A tryptophan on one of the target's helices is the landmark of this site, with leucines, a phenylalanine and a glutamate nearby and loops on either side. The target is a 3-hydroxylacyl-ACP dehydratase from Methylothermaceae, and the design is a 78-residue minibinder. Every structure and outcome here is computed, and none rests on a binding measurement.

Target sequence: MNYPPRRFPITELLPQRGVMRLVDEVVEITDETARTALTVRDDPLFLLEPGRVPAWVGLEYMAQTVAVWSGYHCLHRGEPIRAGLLLGTRRFEAAVDHFPVGQKLCVRARRVFRAANDMCVFDCAIEAGRPLADARLNVLLPQDLKAYLERADEV

Starting binder: MVDLERLEEKLAKIVKKLEDDDDYDYVAEAGYDEETGEFYVRLIVRNRKTNEVFAFLLSVGEDDIEILDSVLDKLARR

Modelled complex:
Amino acid sequence: MNYPPRRFPITELLPQRGVMRLVDEVVEITDETARTALTVRDDPLFLLEPGRVPAWVGLEYMAQTVAVWSGYHCLHRGEPIRAGLLLGTRRFEAAVDHFPVGQKLCVRARRVFRAANDMCVFDCAIEAGRPLADARLNVLLPQDLKAYLERADEV
Amino acid sequence: MVDLERLEEKLAKIVKKLEDDDDYDYVAEAGYDEETGEFYVRLIVRNRKTNEVFAFLLSVGEDDIEILDSVLDKLARR
Repeated sequence: MNYPPRRFPITELLPQRGVMRLVDEVVEITDETARTALTVRDDPLFLLEPGRVPAWVGLEYMAQTVAVWSGYHCLHRGEPIRAGLLLGTRRFEAAVDHFPVGQKLCVRARRVFRAANDMCVFDCAIEAGRPLADARLNVLLPQDLKAYLERADEV
Repeated sequence: MVDLERLEEKLAKIVKKLEDDDDYDYVAEAGYDEETGEFYVRLIVRNRKTNEVFAFLLSVGEDDIEILDSVLDKLARR
């Protein structure tokens, strides 16, 4: 089922707000997928070489797209947005080494698995007219972050 | 008392460990956003040999800064 892309502004969906937010707009959300768009920013934190961002920083674009998916479905159910903890990926695969500042990117996330412990697996990709990068993300989306962190200390 | 400076000091220790090892690329930031009233941590680490990438992204309100302090302690042990 496809949801209208403008039902909620991205600022209402994404827990990364203000200076933390890197994705610019929601293009599409369905039951299992989200797509976002962004323009690569001229931000010195990410510019490890002049005028371009390393492609592996794209994991964060993917992570924020997952967070958009999660936020939309939480708000659709009338629930608070979850903070989510990203755990990582086994491999980040890219056809390019960098994204130049000003490049427009489309980012996709598709949930492929949900485990019993608030862990989800997403297939994610970045495109700009052609595939540029992909990864499978293991993402933790706890309902209660404080409770999760207390249990993690005990294990 | 936990404040932004303490968070920055803890993140800097994690970064120092990464810098001492030739195998990692990273982006790291701890900050406070006056417009949202939130403290935040961003850490992205790439293992150059395996292409594994770890990302940790968390923002909390002012009353919850101790959550970030606790998470940074856990990240430092890894």

The binder lays three strands across the site. Strands 1 and 2 cover target W56, L45, F46 and the loop around V19 and M20, while strand 3 pairs with the target backbone at T89 and F92. Binder helix 2 meets the target's C-terminal stretch. Each trial makes one or two swaps in the binder, starting from the best design so far, which I call the reference.

Trial 1 is E52K/K74M. E52 on strand 3 rests against target R90, and K74 on helix 2 forms a salt bridge with target D153. The pair ranks about level with the reference and is not kept. K52 only grazes target T89 and R90, while M74 packs against target L85 and L149. New hydrophobic contact may be offsetting the loss of favorable charge pairing.

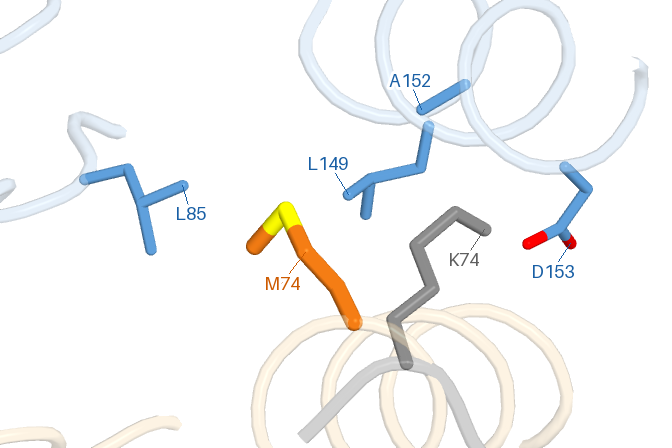
K74M near target L85, L149 and D153, with the old side chain in gray, the new one in orange and target residues in blue. Here and below, any dashes link polar atoms that lie close in one sampled model; a bond that most other predictions lack is treated as absent in the text.

Trial 2, N51W, changes a strand 3 residue whose backbone hydrogen-bonds to that of target F92. It is predicted to destabilize the complex severely. The binder can no longer be placed with confidence, so there are no new contacts to read. Possibly an indole is too bulky for the spot where the backbones meet.

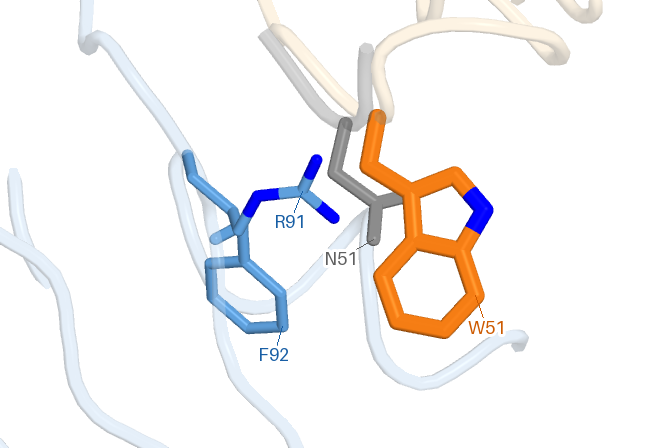
N51W beside target R91 and F92.

Trial 3 is D33Y/R46M. On strand 1, D33 touches target V19 and hydrogen-bonds to its backbone; on strand 2, R46 lies against target W56. This design ranks far worse. No reliable bound arrangement emerges, and with two separate patches altered, the damage cannot be assigned to either swap.

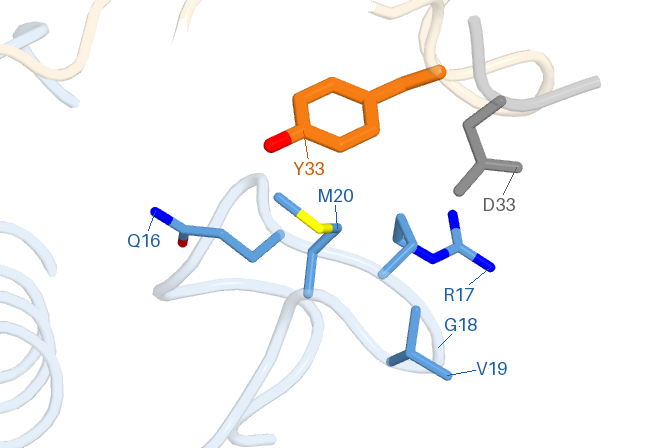
D33Y at the target loop from Q16 to M20.

Trial 4, L57G/S59Q, changes strand 3, where L57 contacts target M20 and E60, and S59 just brushes target P15 and M20. The pair is predicted to stabilize the complex and becomes the reference. G57 keeps only a trace of contact with M20, but Q59 lies along target R17 and M20 and hydrogen-bonds to the R17 backbone. Glutamine's longer reach is an appealing explanation, though removing the leucine could also contribute.

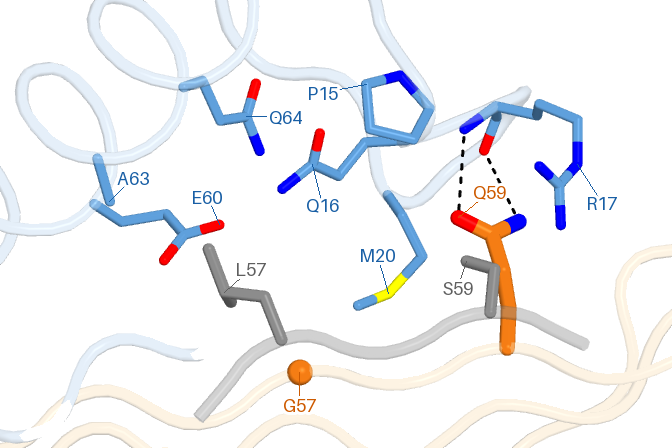
L57G and S59Q among target P15, R17, M20 and E60.

Trial 5 is M1G, at the binder's N-terminus, where the methionine has no lasting contact with the target. It ranks better and is carried forward. The glycine makes no lasting contact either, so the interface does not explain this gain.

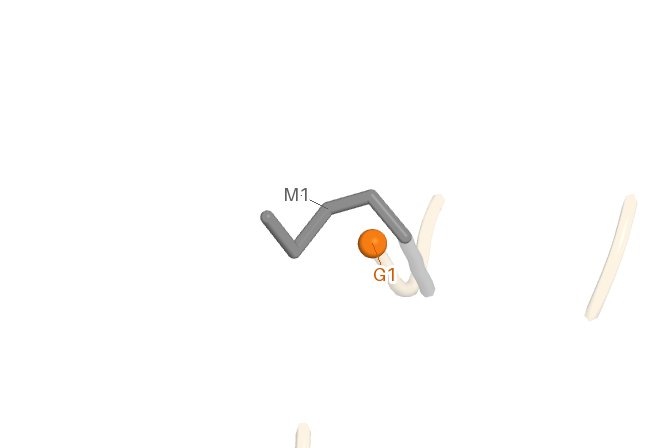
M1G, with no target residue near enough to show.

Trial 6, Y40D, replaces a strand 2 tyrosine that covers target V19 and M20. The result is expected to be a much weaker binder. D40 reaches only M20, and nearby, binder D33 loses target V19 while binder T36 loses target R17. The ring probably both shields this hydrophobic patch and supports its neighbors, jobs that suit a short carboxylate poorly.

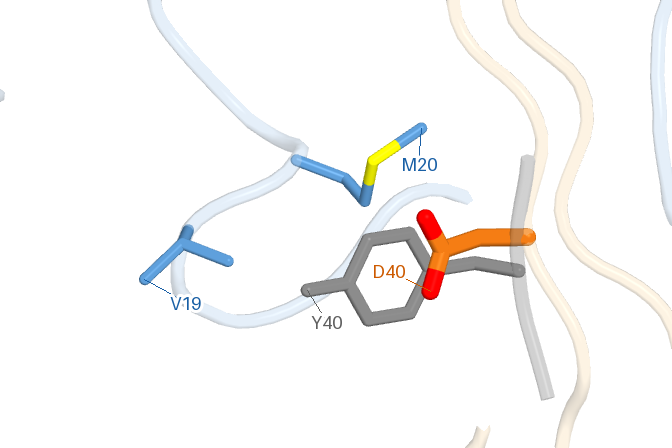
Y40D next to target V19 and M20.

Trial 7, D33E, adds a methylene to the strand 1 aspartate that hydrogen-bonds to the backbone of target V19. It ranks worse. E33 preserves that bond and touches target G18 as well as V19, but binder T36 comes away from target R17. The extra length may force a less comfortable fit along the loop.

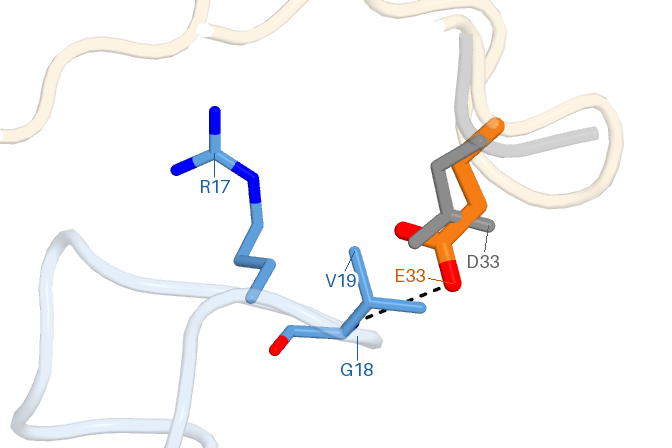
D33E alongside target R17, G18 and V19.

Trial 8 is R46V, at the strand 2 position lying against target W56. A large destabilization of the complex is predicted. Valine still touches W56, but elsewhere binder R42 loses its salt bridge to target E60, and binder L58 and K74 lose contacts with target L149. A short, branched side chain with no polar group may simply be a poor partner for this indole.

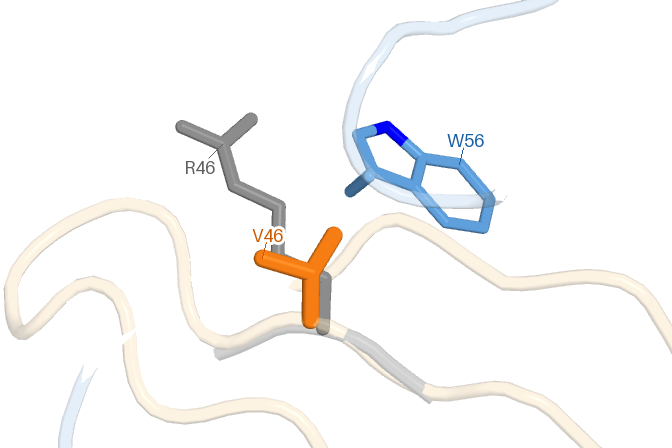
R46V against target W56.

Trial 9 is K74R on helix 2. In the current reference, K74 hydrogen-bonds to the backbone of target L149 and A152 and touches target V155. The variant is expected to be a weaker binder. R74 keeps the L149 bond and trades the other contacts for a salt bridge to target D153. Lysine's compact tip may fit these backbone carbonyls better, so a new salt bridge need not be a net gain.

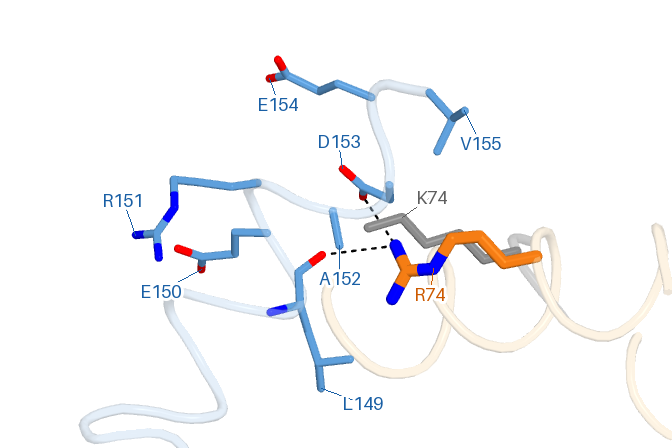
K74R by the target stretch from L149 to V155.

Trial 10 combines Y40K/A55T. Y40 covers target V19 and M20, while A55 on strand 3 sits lightly against target L59, E60 and L86. The combination ranks worse. T55 packs more closely against those residues and hydrogen-bonds to E60, but K40 holds only M20, and binder D33 again lets go of V19. The resemblance to Y40D points toward the missing tyrosine, without clearing the threonine.

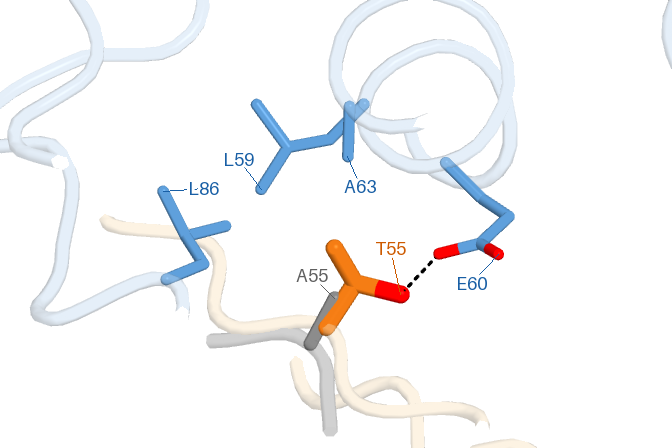
A55T among target L59, E60, A63 and L86.

Trial 11 is D25F/R42W. D25 on strand 1 touches target W56. R42 on strand 2 contacts target M20 and F46, hydrogen-bonds to the M20 backbone and pairs with target E60. Together the swaps are predicted to destabilize the complex greatly. F25 still touches W56, and W42 adds target L22 and L45 and hydrogen-bonds to E60, but the salt bridge and backbone bond are gone. Extra hydrophobic surface apparently does not repay what the polar residues supplied.

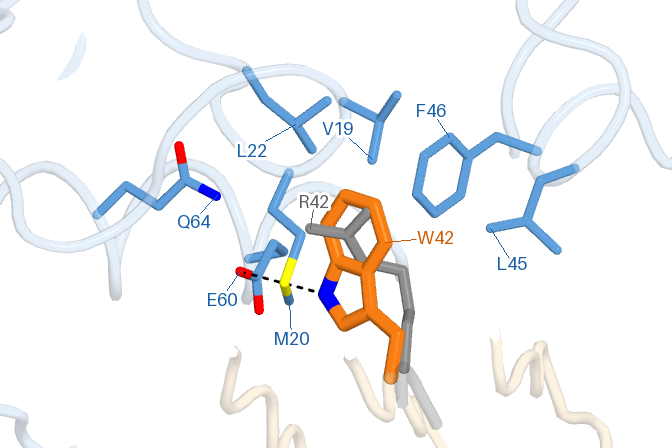
R42W surrounded by target M20, L22, L45, F46 and E60.

Trial 12, R42A, changes that arginine alone, at its meeting point with target M20, F46 and E60. It ranks far worse. Alanine retains only a contact with M20. This isolates R42 as important, probably because its long stem packs against hydrophobic residues while its guanidinium group reaches polar partners, including the loop backbone.

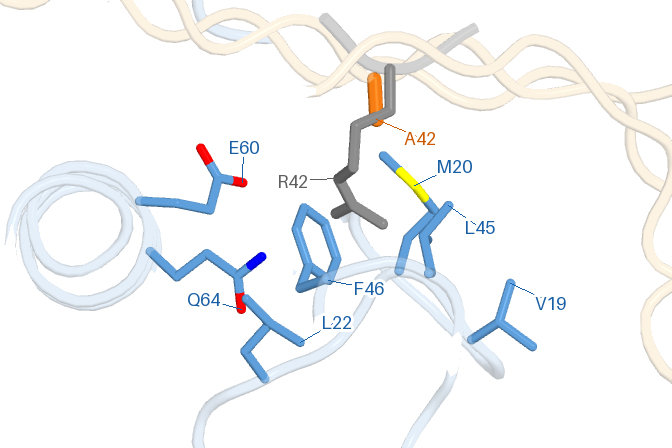
R42A with target M20, F46 and E60 nearby.

Trial 13 is A55T/V71L. A55 skims target L59, E60 and L86, and V71 on helix 2 rests on target L149. A much weaker binder is expected. T55 again hydrogen-bonds to E60, and L71 adds target L85, yet binder D33 and R42 lose their bonds to the backbone of target V19 and M20. Added bulk may lever the binder off that loop, though either swap could be responsible.

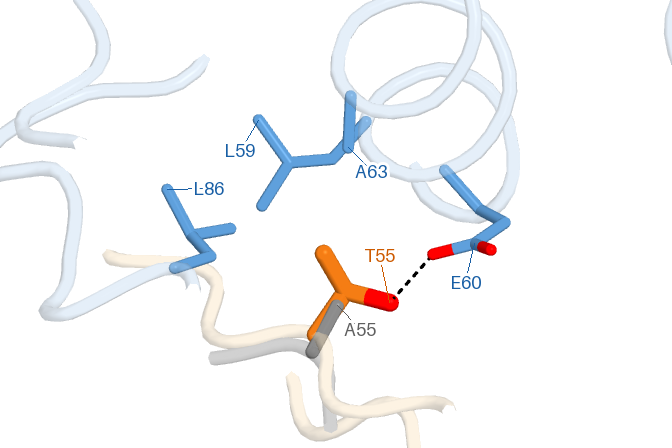
A55T facing target L59, E60 and L86.

Trial 14, Y40R/D64E, changes the tyrosine over target V19 and M20 and a loop aspartate that forms a salt bridge with target K146. The design ranks worse than the reference. R40 touches both V19 and M20, and E64 keeps the bridge, but binder D33 and T36 lose their contacts with the target loop. D33 comes loose in every design lacking Y40, which suggests that the ring helps organize this patch.

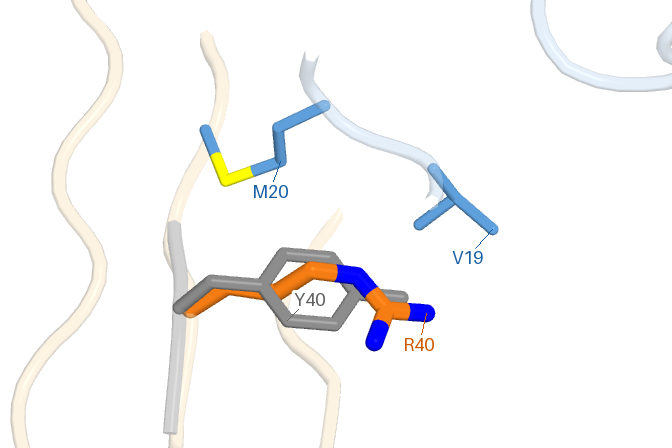
Y40R over target V19 and M20.

Trial 15 is D25S/I67K. D25 lies against target W56, and I67 on helix 2 against target K146. The swaps are predicted to destabilize the complex substantially. S25 still meets W56, whereas K67 hardly reaches target K146 and E150, and binder K74 slips off target V155. Putting a lysine beside a lysine plausibly costs packing and adds repulsion, but losing the aspartate may matter too.

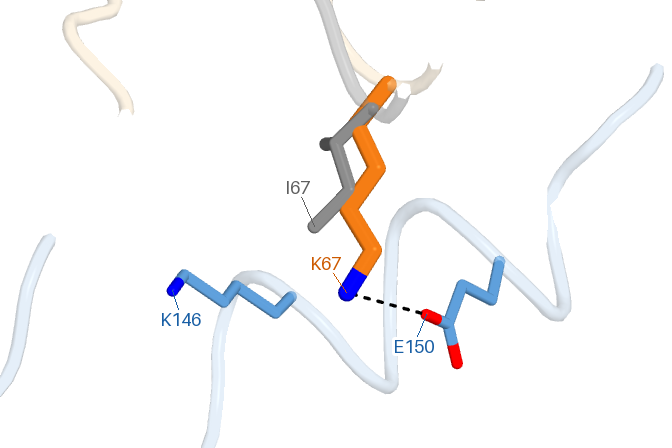
I67K near target K146 and E150.

Trial 16, R78K, alters the binder's last residue, which makes only glancing contact with target L87 and V155. It ranks worse. K78 packs against V155, and binder I67 gains target L149, so the contacts offer no clear reason for the decline.

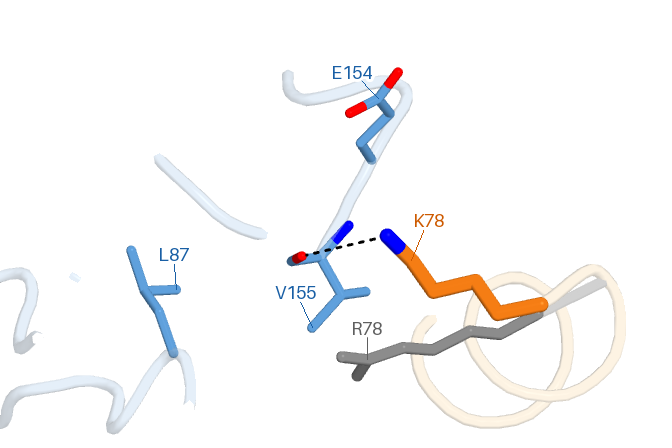
R78K beside target L87, E154 and V155.

Trial 17 is R46H, again at the strand 2 arginine that lies against target W56. This variant is expected to be a stronger binder and becomes the reference. H46 keeps the packing and adds a hydrogen bond to W56. A flat, polar ring seems to complement the tryptophan well, which also fits the poor showing of valine, whose side chain cannot hydrogen-bond.

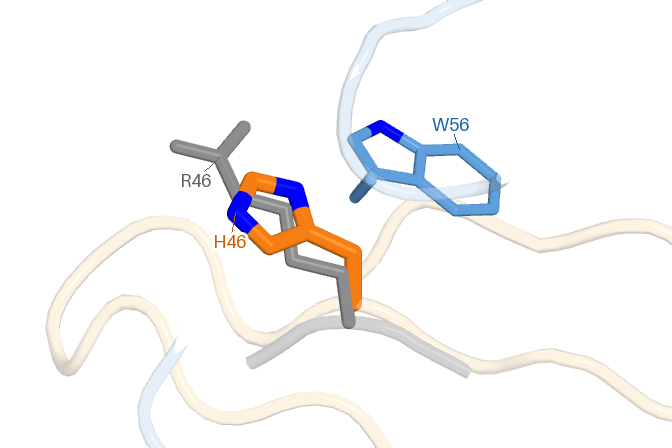
R46H against target W56.

Trial 18 is E52Q/R78Q. E52 on strand 3 contacts target R90, and the terminal R78 now grazes target T89 and V155. The pair is predicted to destabilize the complex. Q52 scarcely touches R90, and Q78 has no persistent partner. Removing the negative charge may loosen the contact with R90, but the earlier design containing E52K held its rank, so the loss of R78 is also a candidate.

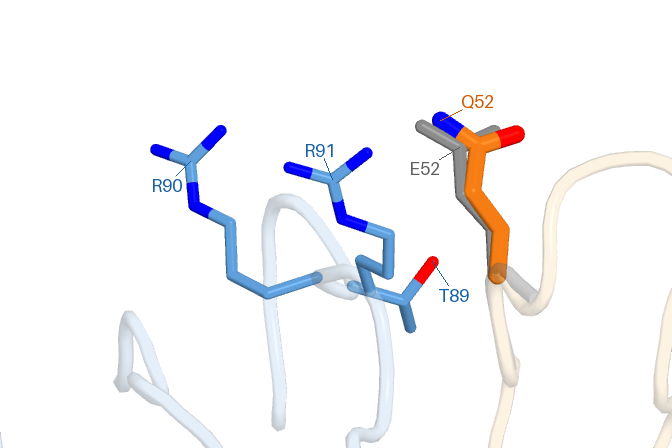
E52Q next to target T89, R90 and R91.

Trial 19 is A55S/L75R. A55 lightly touches target L59, E60 and L86, and L75 on helix 2 packs against target V155. The ranking is essentially unchanged, and the reference stays. S55 hydrogen-bonds to E60 and R75 to the V155 backbone, while binder R42 loses a bond to the backbone of target V19. The new bonds may only just repay that loss and the cost of stripping water from polar groups.

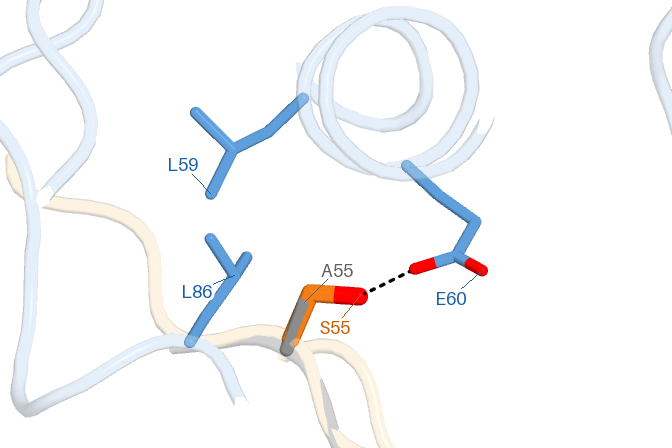
A55S among target L59, E60 and L86.

The best design overall is the one from trial 17, carrying M1G/R46H/L57G/S59Q. It ranks far better than the start, and its interface is predicted with confidence.

Final binder: GVDLERLEEKLAKIVKKLEDDDDYDYVAEAGYDEETGEFYVRLIVHNRKTNEVFAFGLQVGEDDIEILDSVLDKLARR

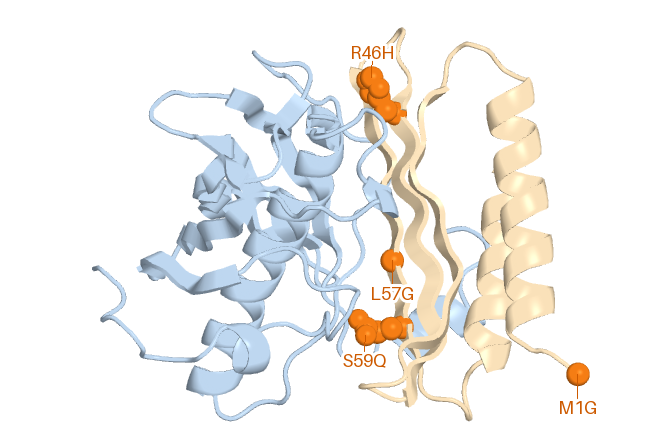
The final complex, with the target in pale blue, the binder in pale orange and side chains changed from the start as orange spheres.

The predictions favor a binder that holds the target's R17 to M20 loop through both packing and bonds to its backbone. That means a short aspartate at binder position 33, tyrosine at 40, arginine at 42, and glutamine at 59, which was tested only together with glycine at 57. In the final model R42 bonds to the backbone of target V19 and M20 without the E60 salt bridge, so its value probably goes beyond charge pairing. At target W56, the favored partner is a histidine at binder position 46 that both packs and hydrogen-bonds, accompanied by binder D25, V27 and I44.

Along the edges, the predictions favor keeping binder N51 where strand 3 pairs with the target, lysine over arginine at 74, and arginine over lysine at 78. The case for keeping D25, I67 and V71 is less direct, since each was changed only in a pair. Avoid tryptophan at 51, charged replacements for Y40, alanine at 42 and valine at 46. Above all, be wary of a swap that gains a local contact while the binder loses its grip on the target loop, because such trades rank no better, and usually worse.